# Fitting a minibinder to a phage QueD family protein

The starting design is an 84-residue minibinder that rests its first two helices against a 6-pyruvoyl tetrahydropterin synthase/QueD family protein from an uncultured Caudovirales phage. All structures and effects on binding described here come from computation, not experiment.

Target sequence: MTRYVSTKLFENYSVAIRQWKAQHSHCQLLHGYALKFKVWFGSNEPDIDNQLDDMNWIVDYGGFKTPPQGNGLKDWMNDKWDHTMLIEKDDPYLDLFQTMQMEGLCKLVVMDKIGAESAARMVYEHFNEVLSKNDAGRCKCIKVECFENDSNSSIYEEI

Starting design: GRIEFYAELAADALRVTNRGIERAREAAIQFARLLVAAAVEEGEDVLSEEEIEEVASRYGISPDDLREALREGKEAYEEERRRQ

Co-folded model of the target and the binder:
Amino acid sequence: MTRYVSTKLFENYSVAIRQWKAQHSHCQLLHGYALKFKVWFGSNEPDIDNQLDDMNWIVDYGGFKTPPQGNGLKDWMNDKWDHTMLIEKDDPYLDLFQTMQMEGLCKLVVMDKIGAESAARMVYEHFNEVLSKNDAGRCKCIKVECFENDSNSSIYEEI
Amino acid sequence: GRIEFYAELAADALRVTNRGIERAREAAIQFARLLVAAAVEEGEDVLSEEEIEEVASRYGISPDDLREALREGKEAYEEERRRQ
Repeated sequence: MTRYVSTKLFENYSVAIRQWKAQHSHCQLLHGYALKFKVWFGSNEPDIDNQLDDMNWIVDYGGFKTPPQGNGLKDWMNDKWDHTMLIEKDDPYLDLFQTMQMEGLCKLVVMDKIGAESAARMVYEHFNEVLSKNDAGRCKCIKVECFENDSNSSIYEEI
Repeated sequence: GRIEFYAELAADALRVTNRGIERAREAAIQFARLLVAAAVEEGEDVLSEEEIEEVASRYGISPDDLREALREGKEAYEEERRRQ
């Protein structure tokens, strides 16, 4: 069985992540990454002849721009991952970083679960929420890979 | 890039430390450790003296406090590497 698949890289996201449950030292739990996300797009259409749009694309890569020119997915990616401090909701240091954020100096993203696995899932789910509203839901996200570095990545994908 | 981002986080944590939140001092050292690690990974120098003065001025902290955090961050980086 064959299908059309297209990909896009979203990269150069500077983050600091606190993984407090990996517990050898309070402050040694901070990690720094340049995150990269590879996103795979497919179609909800079962017939291959209906999978491409009128421009013969699975997805318009220029369509991720700020509304109204695009669907805003690039802005969402930048808001979540670019120059952000990622912290888990139950982290005992959350109050410190919220204090820094209240002064307008720290951009904080609070996550239910911390890690590349969860980041990949967040991207997968949000992309599908947005894409389901476009072009009668023809396009979907089928896979997201989140790279912590060139050697280590995690995938969240459709089965 | 990451070097600039971690310098800003370290400076921000030092600013918060100066307001009496002492827990932020250790965070500043660890952000400086991330800065040193990023510089090594990217083949870059850590902050120049001019960059230290600029960041310290922008965040309203002493340049000497930032220099000390960078020194302690370098020591933390070297200690972490020795454990491996």

On binder helix 1, R2, F5 and Y6 gather around target S14–A16, and R2 and Y6 hydrogen-bond to the target's backbone. Farther along, binder D12 lies against target M100, and binder R19 forms a salt bridge with target E103. On helix 2, binder R23 pairs with target D95, while binder F31, R33 and L34 surround target L30.

## L9Y/E26D/A27K/R33K

The L9Y/E26D/A27K/R33K candidate is predicted to be far less able to bind than the starting design, and is set aside. Binder L9 originally grazes target M100, binder A27 grazes target L96, and binder E26 and R33 meet target C27 and L30, respectively. The candidate cannot be placed reliably. Bulk and charge near nonpolar surface may be responsible, but the substitutions cannot be judged separately.

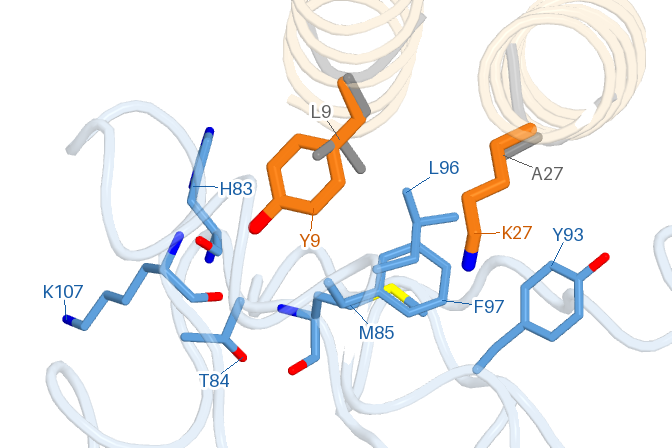
L9Y and A27K are laid onto the earlier pose, with old side chains gray, new ones orange and target residues, including M85, L96 and F97, blue. Throughout, dashed lines are the polar contacts of just the one model drawn; the text follows the consensus of the predictions, so the two can differ.

## I21N

I21N is expected to make a tighter binder than the starting design, and gives the best design so far. In the binder's loop, isoleucine brushes target L96 and T99, whereas asparagine brushes only L96. Nearby, binder R23 gains a hydrogen bond to the backbone of target P92. Asparagine often suits turns and may help the start of helix 2 settle.

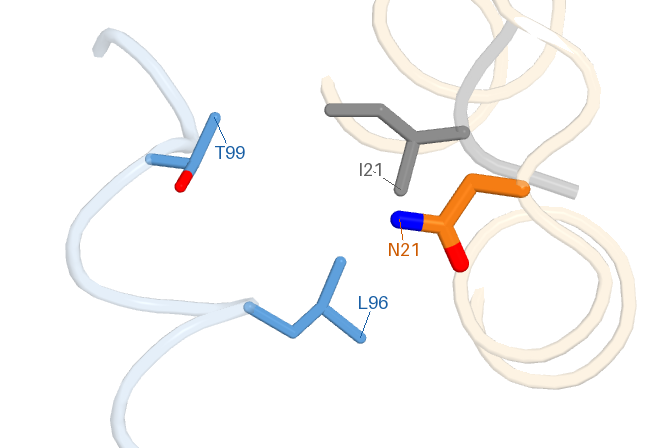
I21N is shown beside target L96 and T99.

## L34T

After L34T, the binder is predicted to hold the target far more loosely than the best design so far does. Leucine on helix 2 fits against target L30, H31 and G32; with threonine, no dependable binding arrangement emerges. A shorter, polar side chain probably covers this strand poorly, so leucine stays.

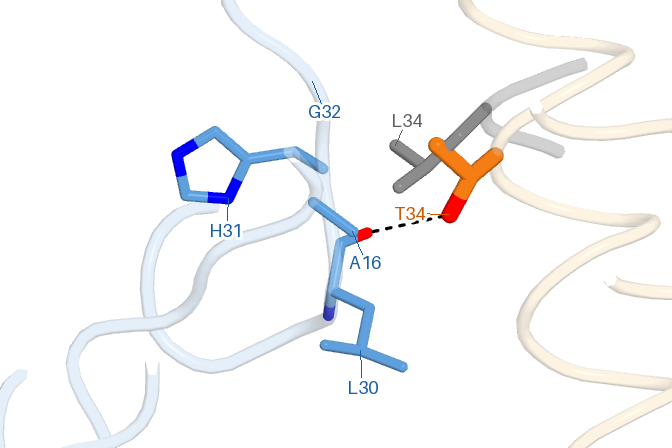
L34T appears with target A16, L30, H31 and G32.

## D12E/N21A/E26Y/A27S

The modelled complex with D12E/N21A/E26Y/A27S is much weaker than that of the best design so far, which is retained. Beforehand, binder D12 rests on target M100, binder N21 and A27 skim target L96, and binder E26 has no lasting contact. The candidate's position is uncertain, so contacts cannot show which change matters.

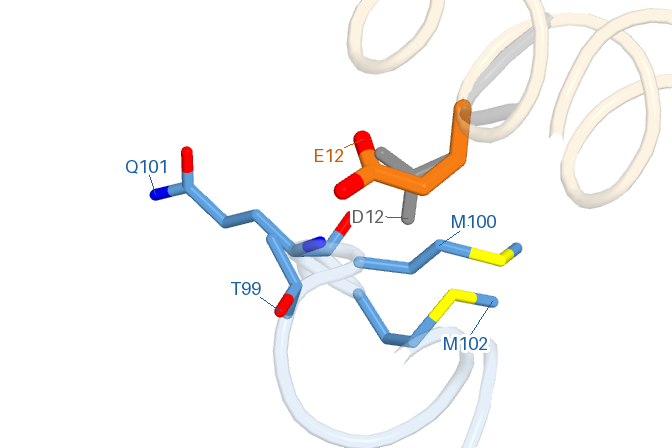
D12E is overlaid on the earlier pose near target T99, M100 and Q101.

## R2V/R15Y

R2V/R15Y yields a binder computed to grip much less firmly than the best design so far, and is dropped. Binder R2 hydrogen-bonds to target S14 and G32 and lies along target Y33 and A34; valine keeps only packing against S14. Binder Y6 also loses its packing against target V15 and G32. Binder position 15 trades a glancing contact with target M100 for one with E103. The losses suggest that R2 braces this end of helix 1, although its substitution is not tested alone.

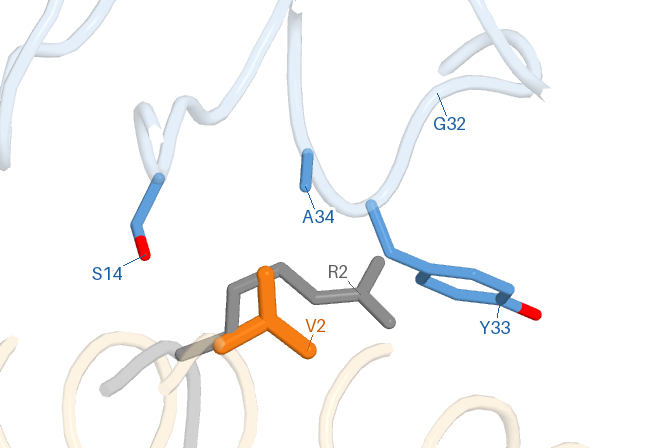
R2V is shown with target S14, G32, Y33 and A34.

## Y6F

Y6F signals a possible large loss of predicted affinity relative to the best design so far. Tyrosine on helix 1 nestles against target V15, A16 and G32 and hydrogen-bonds to the backbone of target V15 and Y33. Phenylalanine lacks only the hydroxyl, yet the binder no longer docks convincingly. Those hydrogen bonds probably fix the helix in place, and tyrosine is kept.

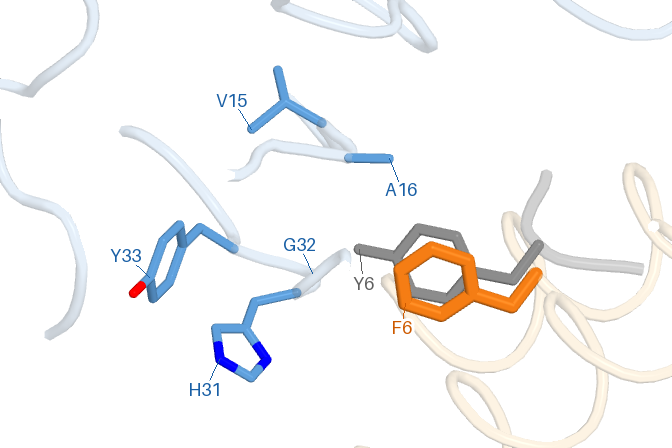
Y6F appears among target V15, A16, G32 and Y33.

## F5I/Y6E/R23Q/A24M

F5I/Y6E/R23Q/A24M is predicted to leave the binder far less able to bind than the best design so far, and is discarded. It removes the binder's rings at positions 5 and 6 from around target V15, neutralizes the partner of target D95, and enlarges binder A24 beside target L96. Any of these could hurt, and there is no trustworthy model of the complex to distinguish them.

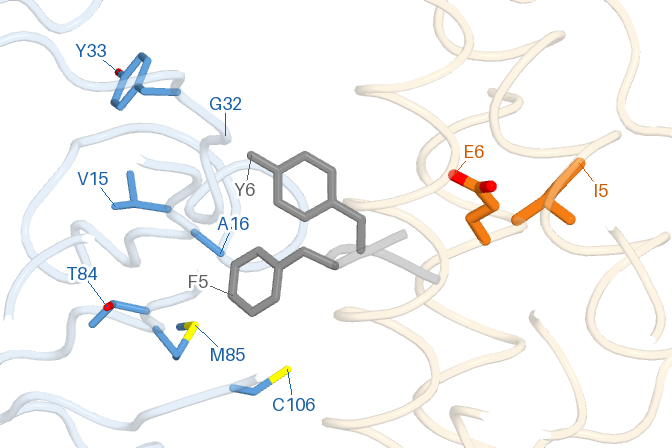
F5I and Y6E are superimposed on the earlier pose near target V15, Y33 and T84.

## V16I/A27L

V16I/A27L is expected to bind about as tightly as the best design so far, and is not carried forward. Both binder positions initially make only faint contact. I16 on helix 1 now presses against target L96 and M100, and L27 on helix 2 against target Y93, L96 and F97. The chemistry looks well matched, and the contacts do not explain the lack of gain.

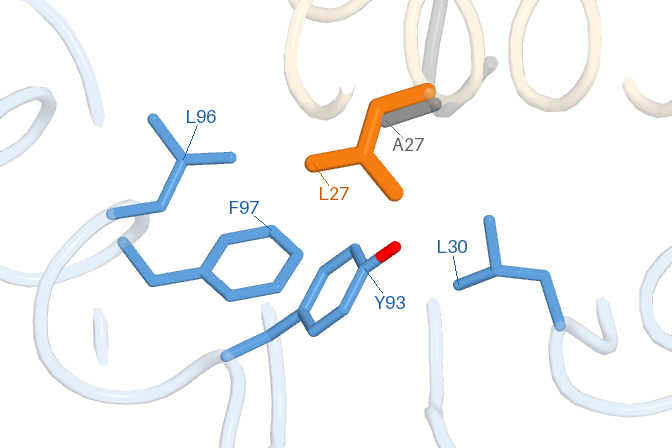
A27L is shown with target L30, Y93, L96 and F97.

## A27L/L34A

After A27L/L34A, the modelled binder holds on far more loosely than the best design so far, which stands. Binder L27 again reaches target Y93, L96 and F97, but alanine at binder position 34 only grazes the strand that leucine covers. Some packing appears elsewhere, while binder R23 loses its bond to target P92 and binder F31 shifts from target F97 to M100. Given the L34T result, the shortened side chain is the likelier cause.

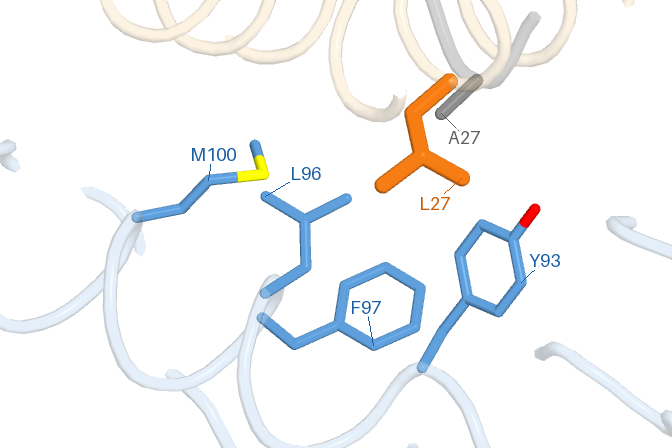
A27L appears beside target Y93, L96, F97 and M100.

## R15T/R33Q

The R15T/R33Q complex is computed to be much less tight than that of the best design so far, so both arginines remain. Binder R15 lightly touches target M100, and binder R33 hydrogen-bonds to the backbone of target L30. The candidate has no well-defined placement. Lost reach or positive charge may matter, but neither substitution is isolated.

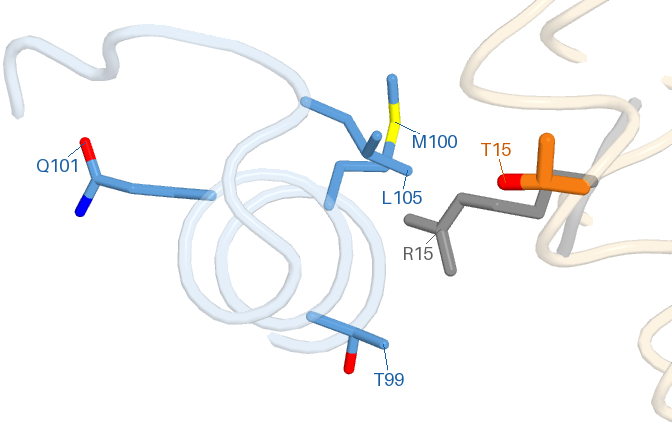
R15T is shown near target T99, M100 and L105.

## D12I/V16I

D12I/V16I yields a binder predicted to grip more firmly than the best design so far, and takes its place. On helix 1, D12 meets only target M100, whereas I12 also reaches target G104 and C106. Binder position 16 goes from faint contact to packing against target T99, M100 and E103. Binder L9 gains packing with target M85 and M100, and binder F31 moves from M85 to M100. A continuous hydrophobic face probably suits the target's methionine better than a carboxylate does, though the gain belongs to the pair.

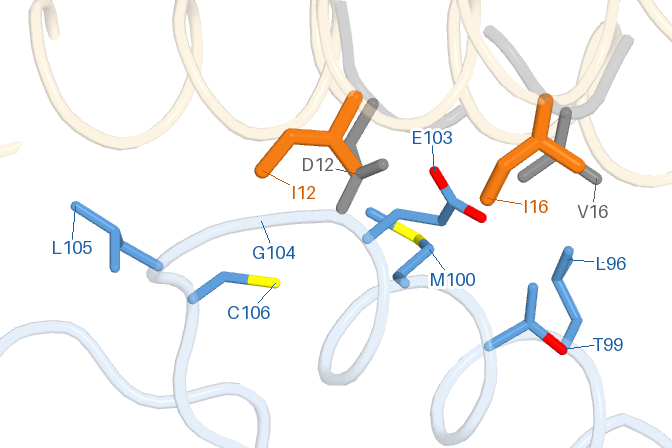
D12I and V16I appear with target T99, M100, E103, G104 and C106.

## I12Y

With I12Y, the prediction points to a possible large affinity loss against the best design so far, so isoleucine stays. Tyrosine keeps contact with target M100 and C106, exchanges G104 for L105, and hydrogen-bonds to the L105 backbone. Despite some added contacts elsewhere, binder L9 loses its packing against target M85, M100 and C106. The larger ring may prop that neighbour away from the surface.

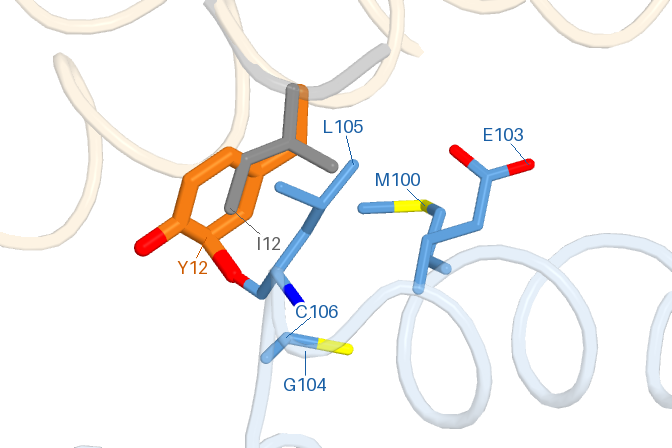
I12Y is shown with target M100, G104, L105 and C106.

## Q30V

The Q30V candidate is expected to be far less able to bind than the best design so far, and is not kept. Glutamine on binder helix 2 lies against target L30; with valine, the binding arrangement is unresolved. The short, branched side chain may lack the reach or unsettle the helix.

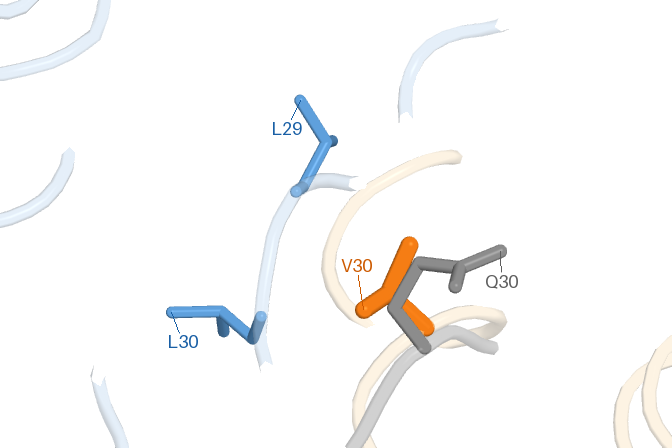
Q30V appears beside target L29 and L30.

## E4N

E4N makes, by prediction, a much looser binder than the best design so far, and glutamate is retained. Neither side chain at this helix 1 position touches the target consistently, so contacts do not explain the result. Asparagine's weaker tendency to form helices is one possibility.

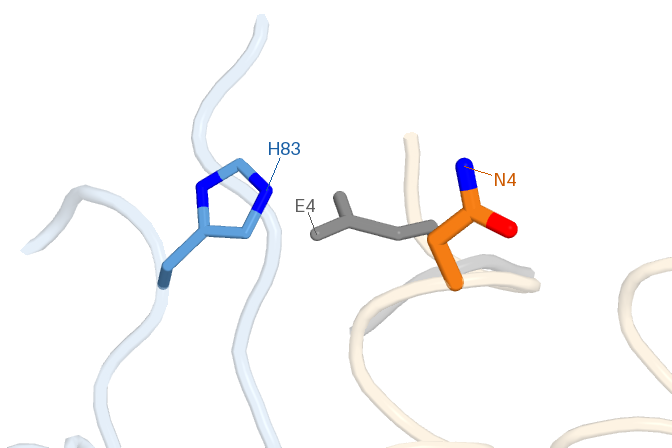
E4N is shown with target H83.

## N21E/A27L/E53R/R58L

After N21E/A27L/E53R/R58L, the binder is predicted to hold on more tightly than the best design so far, and all four substitutions are kept. Binder E21 rests on target L96, which asparagine only brushes. Binder L27 turns a faint contact with that leucine into packing against target Y93, L96 and F97, and binder R33 gains packing and a hydrogen bond with target Q28. Positions 53 and 58 on binder helix 3 have no stable target contact before or after. Fuller coverage around target L96 may help, but A27L brings no gain in its earlier combinations and cannot take the credit alone.

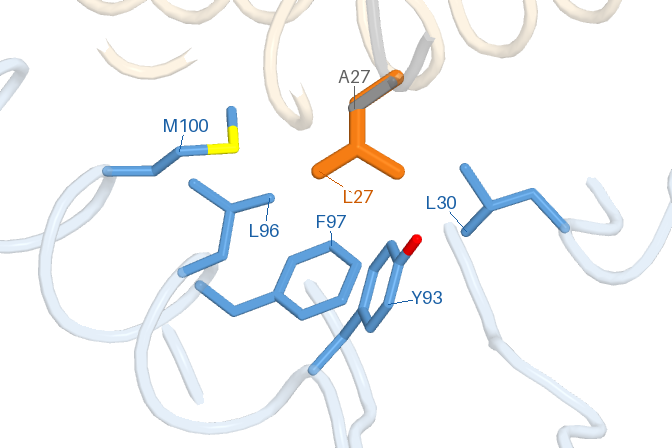
A27L appears among target L30, Y93, L96, F97 and M100.

## What the target asks of a binder

The best design overall differs from the start by D12I/V16I/I21E/A27L/E53R/R58L. It is predicted to bind far better, with a confidently modelled interface.

Final design: GRIEFYAELAAIALRITNRGEERARELAIQFARLLVAAAVEEGEDVLSEEEIREVASLYGISPDDLREALREGKEAYEEERRRQ

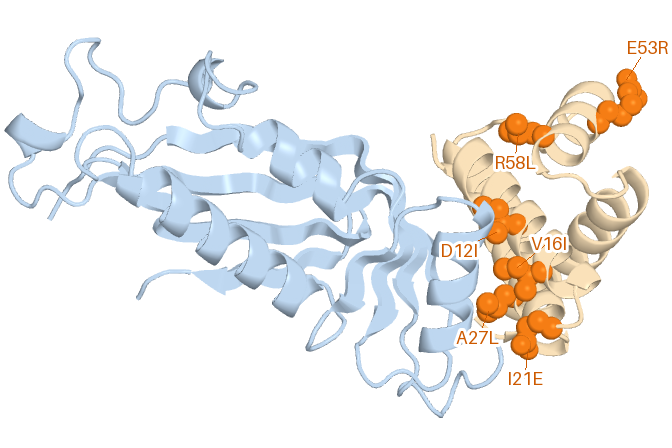
The whole final complex shows the target in pale blue and the binder in pale orange, with side chains that differ from the start as orange spheres.

Along the target's strands, the predictions favor backbone hydrogen bonds supported by close packing. Single substitutions argue for keeping binder Y6 with its hydroxyl, along with Q30 and L34. Binder R2, F5 and R33 also carry this region, although they are tested only in combinations.

Around target L96 and M100, the predictions favor a hydrophobic face made of binder L9, I12, I16, L27 and F31. At its edge, binder R19 and R23 supply positive partners for target E103 and D95.

The predictions disfavor shortening binder position 30 or 34, removing the hydroxyl at 6, and placing tyrosine at 12, even though it adds a hydrogen bond. They also disfavor asparagine at binder position 4, so a residue without steady target contact is not necessarily free to change.